The starting design is a 66-residue minibinder that lies, mainly by its first helix, against a helix-turn-helix transcriptional regulator from Desulfovibrionaceae.

Target: MARNKEGKQPLCPLEYGLDIFNGKWKTRIICLLGASGTLRYKEIRDNLDGLTDAVLAATLRDMVNDRIVDRRQYNEIPPRVEYSLSEKGASAHKILRSICCWAVRYCPLPEESLPPCKKVGGCPL

Starting design: SSVDAANIAEGAVYFYVAGDEEEARKYLSKLKGNPEKAEEFKEELKEYDKDAQERVMALYEELMAQ

In silico complex, binder last:
């Protein structure tokens, strides 16, 4: 991703951006945090059916490493930890809302049948 | 009072399952010499899926044997 096979190190910005969203769970976490603000690990898990702890922990780690999600530790012992979108993550959330607005014209399912997380942001579609 | 045990379980799961064993050990080490908190931790750990429970419990037992 940071390099191509020809020794030249340009990234296609589109491919970089798509990798940020790759995988089913990253977009759901972005939408969830965008709607909820700040959540603890278990609150994230409880809002995402079918998500194992192995997948959630790894996904959050990737998103923190990509600076999409902020993982904040507080001064409790041991620290209470909270997750929120970074500025980069909030800008990525706007892109997801644009994809949603575009896709609603072609999606075979009516919007009212979607889970609440697909309606996050209050954008009338 | 049980709030700290929940933080320990969450931290250990997050770091160990994601491959950061050293950080997970820092969370679990706070249970040394505290049997009541260790029991609360075991109850909190039951909130996580079975694979996470087994992996974190194994690390806990290794650490307490030292």
């Amino acid at each position: 991703m940071a390099r191509n096979k020809e020794g030249k190190q340009p990234l296609c910005p589109l491919e970089y951006g798509l990798d940020i969203f790759n995988g089913k769970w990253k977009t759901r976490i972005i939408c969830l945090l965008g709607a909820s603000g700040t959540l603890r690990y278990k609150e994230i898990r409880d809002n995402l059916d079918g998500l194992t702890d192995a997948v959630l922990a790894a996904t959050l780690r990737d998103m923190v490493n990509d600076r999409i999600v902020d993982r904040r530790q507080y001064n409790e012992i041991p620290p209470r930890v909270e997750y929120s979108l970074s500025e980069k993550g909030a800008s990525a959330h706007k892109i997801l809302r644009s994809i949603c607005c575009w896709a609603v014209r072609y999606c075979p399912l009516p919007e009212e049948s979607l889970p609440p997380c697909k309606k996050v942001g209050g954008c009338p579609l | 009072s049980s709030v700290d045990a929940a933080n320990i379980a969450e931290g250990a799961v997050y770091f160990y399952v994601a491959g950061d064993e050293e950080e997970a050990r820092k969370y679990l080490s706070k249970l040394k010499g505290n049997p009541e908190k260790a029991e609360e931790f075991k109850e909190e750990l039951k909130e996580y899926d079975k694979d996470a429970q087994e992996r974190v419990m194994a690390l806990y037992e290794e650490l307490m044997a030292q």

The beginning of binder helix 1 meets the target's loop around P78, as does helix 2. Helix 1 then runs past the target's Y41 toward A57 and R61, while binder positions 47 to 52 sit near the target's R45 and D53. All structures and effects of edits here are computed, not measured. Each mutant is built on and compared with the current lead, the best binder so far.

Problem: The edits are F to Q at position 15 and V to I at position 17. In helix 1, F15 rests on the target's R71 and V17 on its A54. Does the pair give the target a stronger partner?

Solution: No, a far weaker one is predicted, with no reliable placement. Losing the aromatic ring or crowding the target's A54 could be responsible.

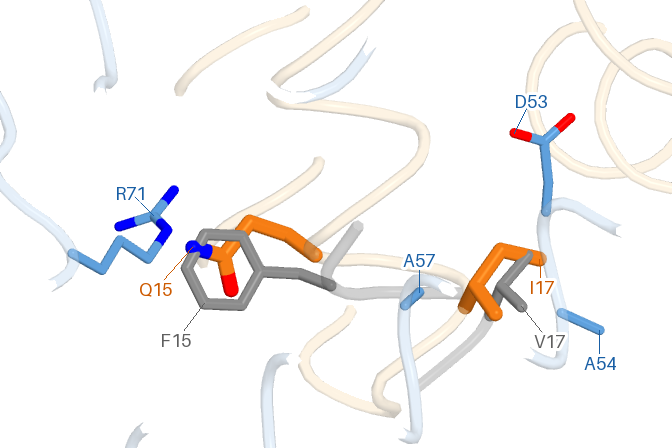
F to Q at position 15 and V to I at position 17, with old side chains gray, new ones orange, and target D53, A54, A57 and R71 blue. In every panel, a dashed line is a polar contact in that particular model; the discussion ignores those that don't recur across predictions.

Problem: Suppose F to I at position 15 replaces the ring lying on the target's R71. Does the binder become poorer?

Solution: No, it is predicted to be about as good, and the lead stays. I15 makes no lasting contact, binder V13 gains the target's Y41, and binder A18 loses its A57. The ring's packing appears dispensable.

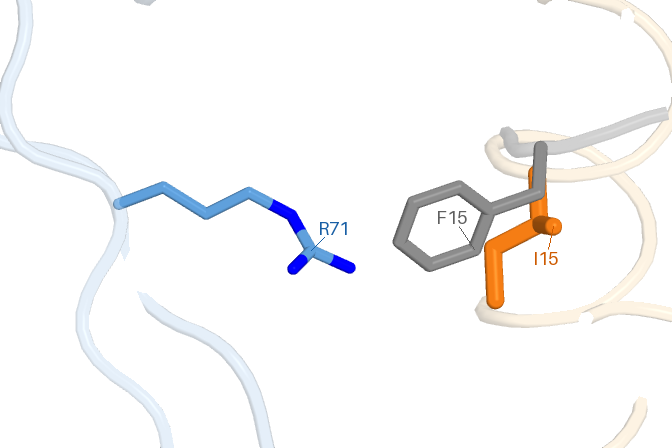
F to I at position 15, beside target R71.

Problem: Take N to S at position 7 and K to Y at position 30. N7, in helix 1, hydrogen-bonds to the target's R40 and P78 backbone, while K30, in helix 2, leans on that proline. Are these edits tolerated without loss of affinity?

Solution: No, predicted affinity falls, and the binder's position becomes uncertain. Serine may be too short to keep asparagine's bonds, though this pair cannot separate the causes.

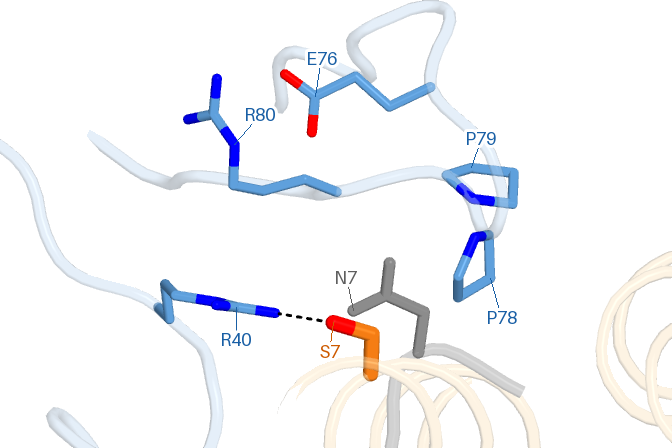
N to S at position 7, with target R40, P78 and R80.

Problem: The edits are D to L at position 4 and D to H at position 49, both in loops. D4 grazes the target's I77 and P78, and D49 shares backbone-mediated hydrogen bonds with its D53. How is the favourability of binding affected?

Solution: It drops sharply in the prediction, leaving no dependable complex. If D49 is the cause, its hydrogen bonds may outweigh its repulsion from the acidic D53.

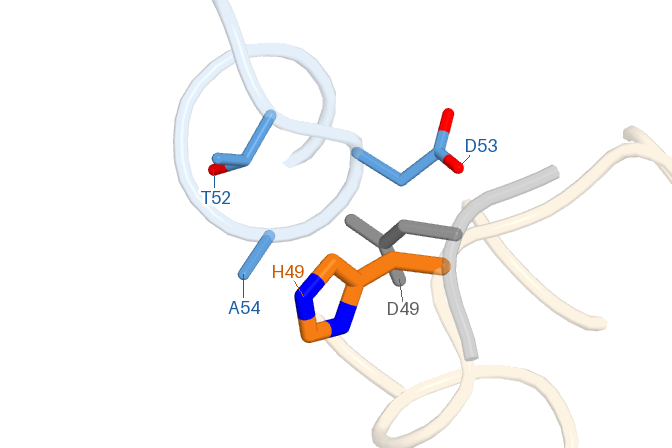
D to H at position 49, near target T52, D53 and A54.

Problem: I to V at position 8 shortens a helix 1 side chain resting on the target's P78. Is this expected to enhance or reduce affinity?

Solution: It is expected to enhance it greatly, and this mutant becomes the current lead. V8 still touches P78, so the contacts do not explain the gain. Perhaps the smaller side chain lets the target's loop settle closer.

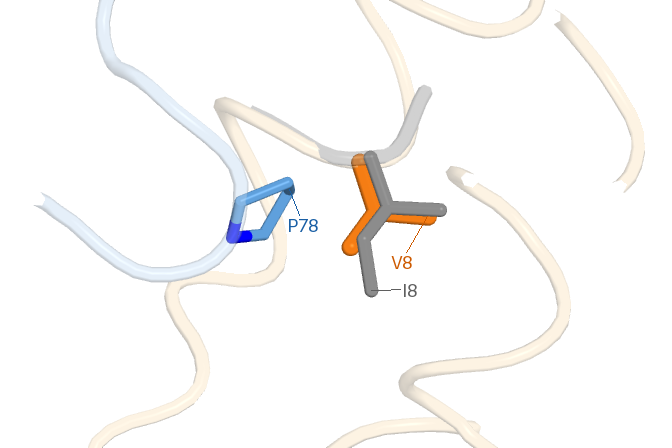
I to V at position 8, against target P78.

Problem: Consider N to D at position 7 and E to G at position 10. In helix 1, N7 bonds to the target's P78 backbone and touches P78 through R80, while E10 lies against its Y41. Does the pair weaken the binder?

Solution: Yes, predicted binding is far weaker, with no clear docking. Aspartate cannot donate asparagine's hydrogen bond, and glycine removes packing and tends to loosen helices. Either could matter.

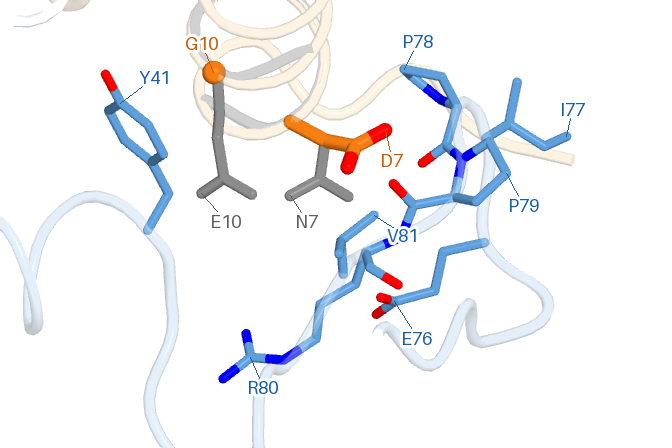
N to D at position 7 and E to G at position 10, overlaid on the earlier pose, with target Y41 and E76 through V81.

Problem: The edits are S to M at position 2 and V to Y at position 13. S2, in the opening loop, brushes the target's I77, and V13, in helix 1, meets its D53. Does the target get a stronger partner?

Solution: No, a much weaker one is predicted, and its placement is unresolved. Tyrosine may be too large for valine's space, although the methionine could contribute.

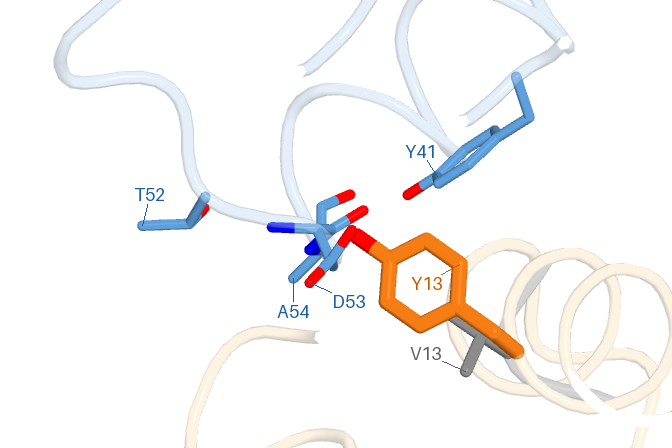
V to Y at position 13, overlaid on the earlier pose, with target Y41, T52, D53 and A54.

Problem: Suppose A to E at position 18 is present, where the helix 1 backbone hydrogen-bonds to the target's R61. Is the binder poorer?

Solution: Yes, far poorer by prediction, with no trustworthy arrangement. A nearby arginine does not guarantee a salt bridge, and this spot may have room only for a small side chain.

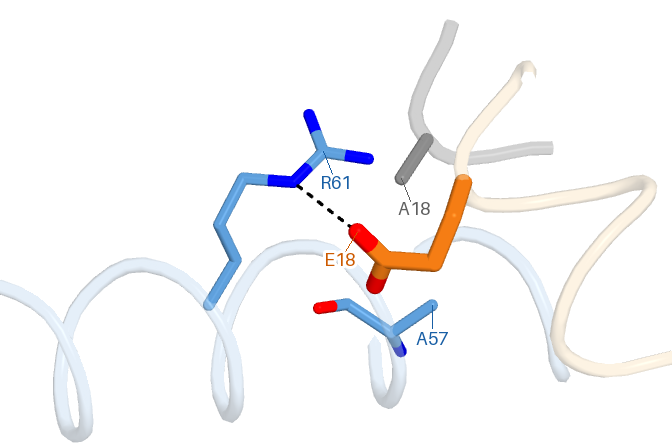
A to E at position 18, beside target A57 and R61.

Problem: Y to W at position 27 enlarges a helix 2 ring that sits on the target's P78. Is it tolerated?

Solution: No, much of the predicted affinity is lost, along with a definite binding position. Aromatic rings pack well on proline, but tryptophan's shape may not fit, or the tyrosine hydroxyl may matter.

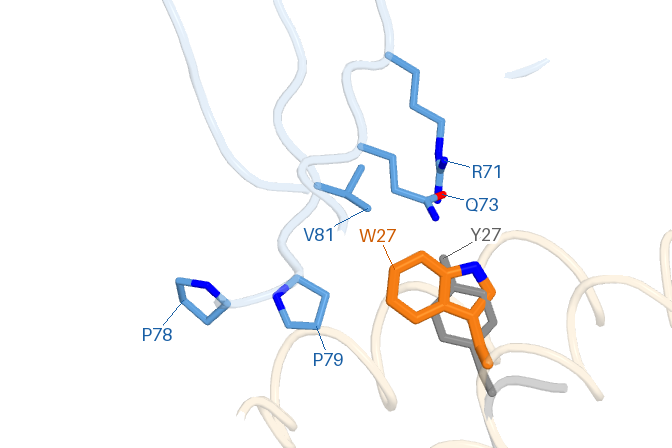
Y to W at position 27, with target R71, Q73 and P78.

Problem: Take N to Y at position 7 and A to R at position 52. N7 bonds to the target's P78 backbone, and A52, in helix 4, touches its D53. What happens to the favourability of binding?

Solution: Computed favourability falls steeply, and no convincing complex forms. Both edits add bulk at the interface, so either may cause crowding.

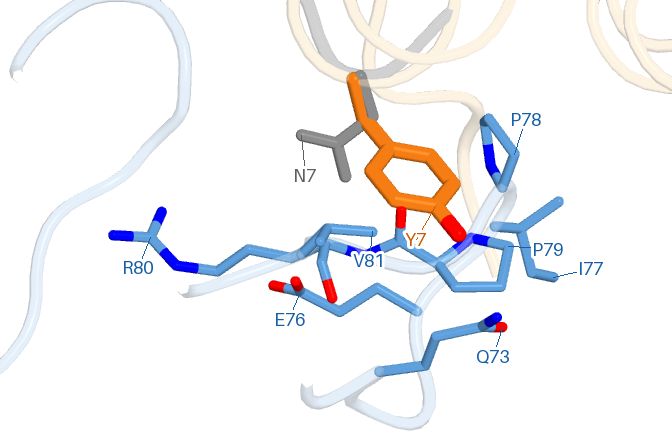
N to Y at position 7, overlaid on the earlier pose, with target Q73 and E76 through V81.

Problem: Y to R at position 27 and A to Y at position 52 replace residues touching the target's P78 and D53, respectively. Should affinity rise or fall?

Solution: It is expected to fall greatly, and the binder finds no settled position. Losing the ring against proline and overfilling alanine's space are both plausible reasons.

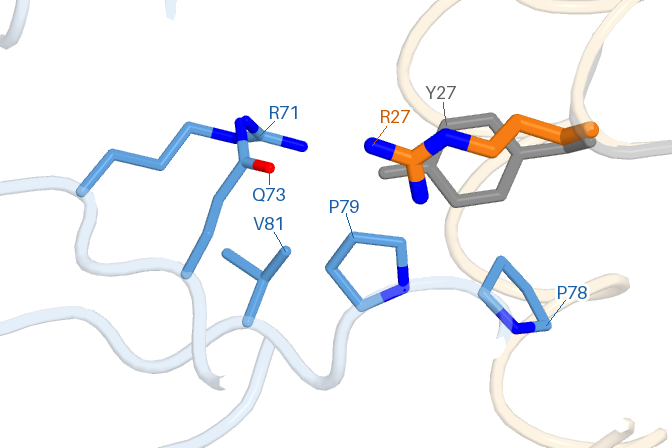
Y to R at position 27, overlaid on the earlier pose, with target R71, Q73 and P78.

Problem: V to E at position 3 changes an opening-loop residue that only skims the target's I77 and P78. Does it weaken the binder?

Solution: Yes, modelled binding is far weaker, with no reliable placement. Such light contact does not explain the drop, though a charge may be unwelcome near these nonpolar residues and the target's acidic E76.

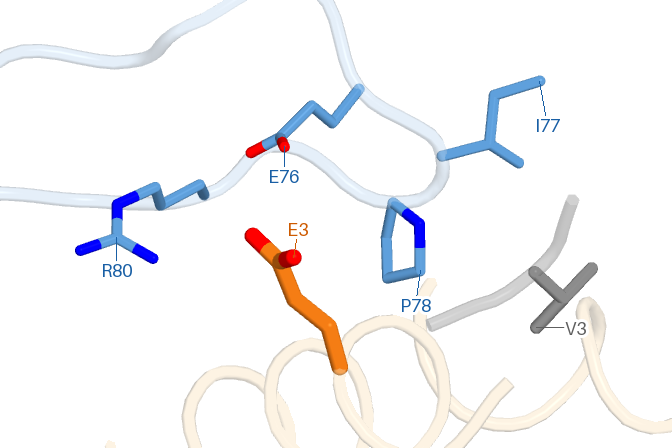
V to E at position 3, near target E76, I77, P78 and R80.

Problem: The edits are S to L at position 2 and D to N at position 4. S2 scarcely reaches the target's I77, while D4 in the current lead bonds to it backbone to backbone. Is this mutant a stronger partner?

Solution: Yes, it is predicted to be stronger and becomes the current lead. L2 packs against I77, while N4 keeps the backbone bond and adds a hydrogen bond to the target's E76. Nonpolar contact and removal of a negative charge may both help.

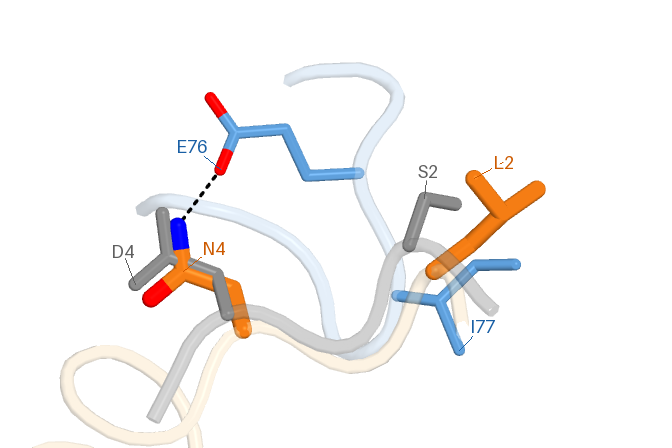
S to L at position 2 and D to N at position 4, with target E76 and I77.

Problem: Suppose N to S at position 7 is made alone. N7 now bonds to the target's E76 and P78 backbone and lies along P78 through R80. Does the binder become poorer?

Solution: Yes, much poorer in the prediction. S7 retains only packing against P78, and binder N4 loses its bond to E76. Asparagine's reach and hydrogen bonding appear central to holding this loop.

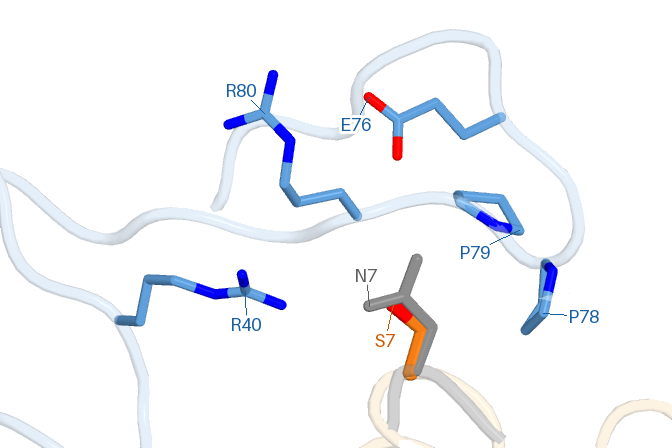
N to S at position 7, with target R40, E76 and P78 through R80.

Problem: Consider F to Y at position 15 and K to Y at position 30. F15 lies on the target's R71, and K30 now touches its I77. Is affinity preserved?

Solution: Yes, predicted affinity even improves, making this the current lead. Y15 hydrogen-bonds to R71, and Y30 covers both I77 and P78. Binder E10 also gains contacts with the target's R40 and K42, while some others lapse, including binder N4's bond to E76. The added hydroxyl, the ring on the nonpolar loop, or both may account for the gain.

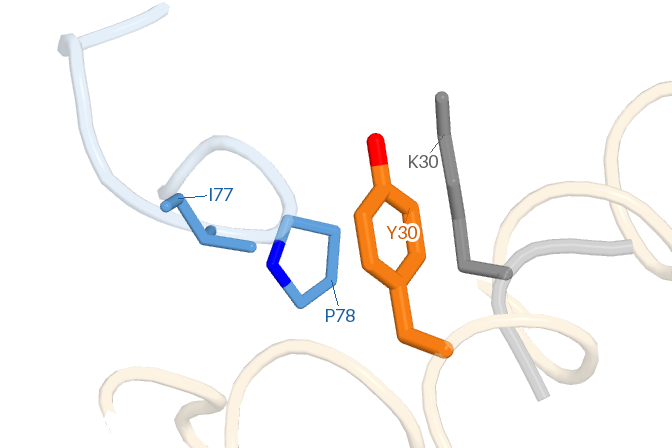
K to Y at position 30, beside target I77 and P78.

Problem: The edits are N to D at position 4 and D to E at position 51. N4 bonds through its backbone to the target's I77, while D51, in helix 4, has no regular partner. How does the favourability of binding respond?

Solution: It is predicted to be about the same, so the lead is kept. D4 retains the backbone bond despite sitting near the target's like-charged E76, and E51 stays unengaged. The backbone may matter more than the side chain at position 4.

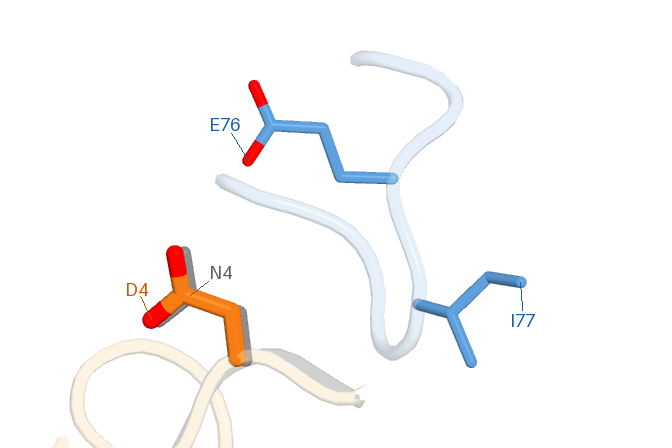
N to D at position 4, near target E76 and I77.

Problem: Take E to V at position 10 and Y to D at position 48. E10 forms a salt bridge with the target's R40, touches Y41 and bonds to the K42 backbone. Binder Y48, in a loop, rests on the target's Y41, K42 and D53. Is the pair expected to enhance or reduce affinity?

Solution: It is expected to reduce it greatly. V10 keeps only Y41, D48 has no stable contact, and binder E47 and D49 lose their bonds to the target's R45. Losing either the glutamate's polar links or the ring's broad packing could unsettle this patch.

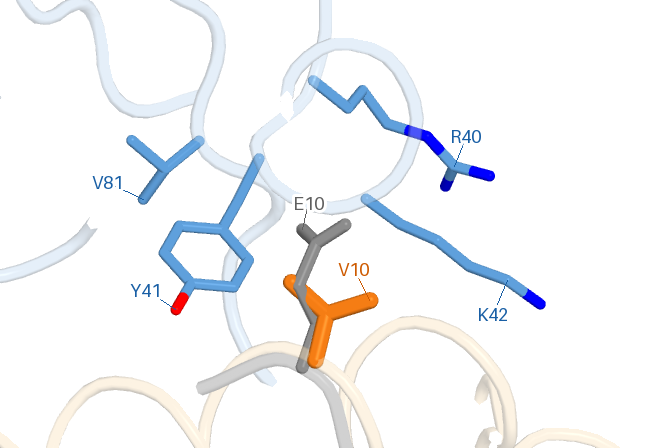
E to V at position 10, with target R40, Y41, K42 and V81.

The best design of the series carries L2, N4, V8, Y15 and Y30, and its predicted binding ranks far above that of the start.

Final design: SLVNAANVAEGAVYYYVAGDEEEARKYLSYLKGNPEKAEEFKEELKEYDKDAQERVMALYEELMAQ

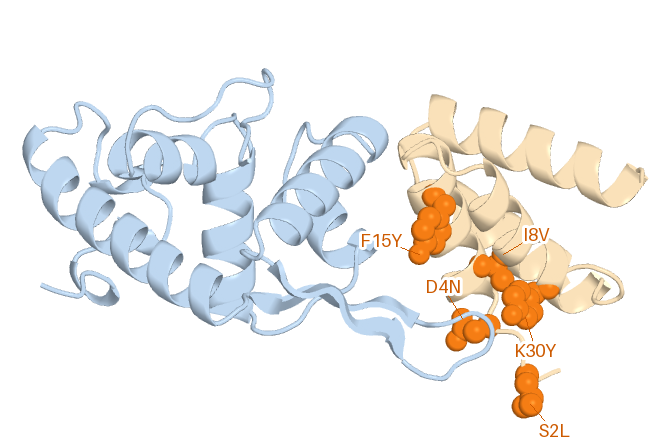
The whole final complex, with the target pale blue, the binder pale orange, and side chains that differ from the start as orange spheres.

The predictions favour a close fit around the target's E76 to R80 loop. Single edits support asparagine at binder position 7 for hydrogen bonding, valine over isoleucine at 8, and tyrosine over tryptophan at 27. Binder L2 with N4, and Y15 with Y30, are favoured as pairs, adding nonpolar cover on that loop and a hydrogen bond to the target's R71.

Across the rest of the site, they favour keeping binder E10 against the target's R40, aromatic Y48 on its Y41, and D49 bonded to its R45 and D53, with compact residues at binder positions 13, 17 and 52. These preferences rest on paired edits and are less certain. The predictions disfavour glutamate at positions 3 and 18, and they suggest avoiding extra bulk where a small helix residue already meets the target.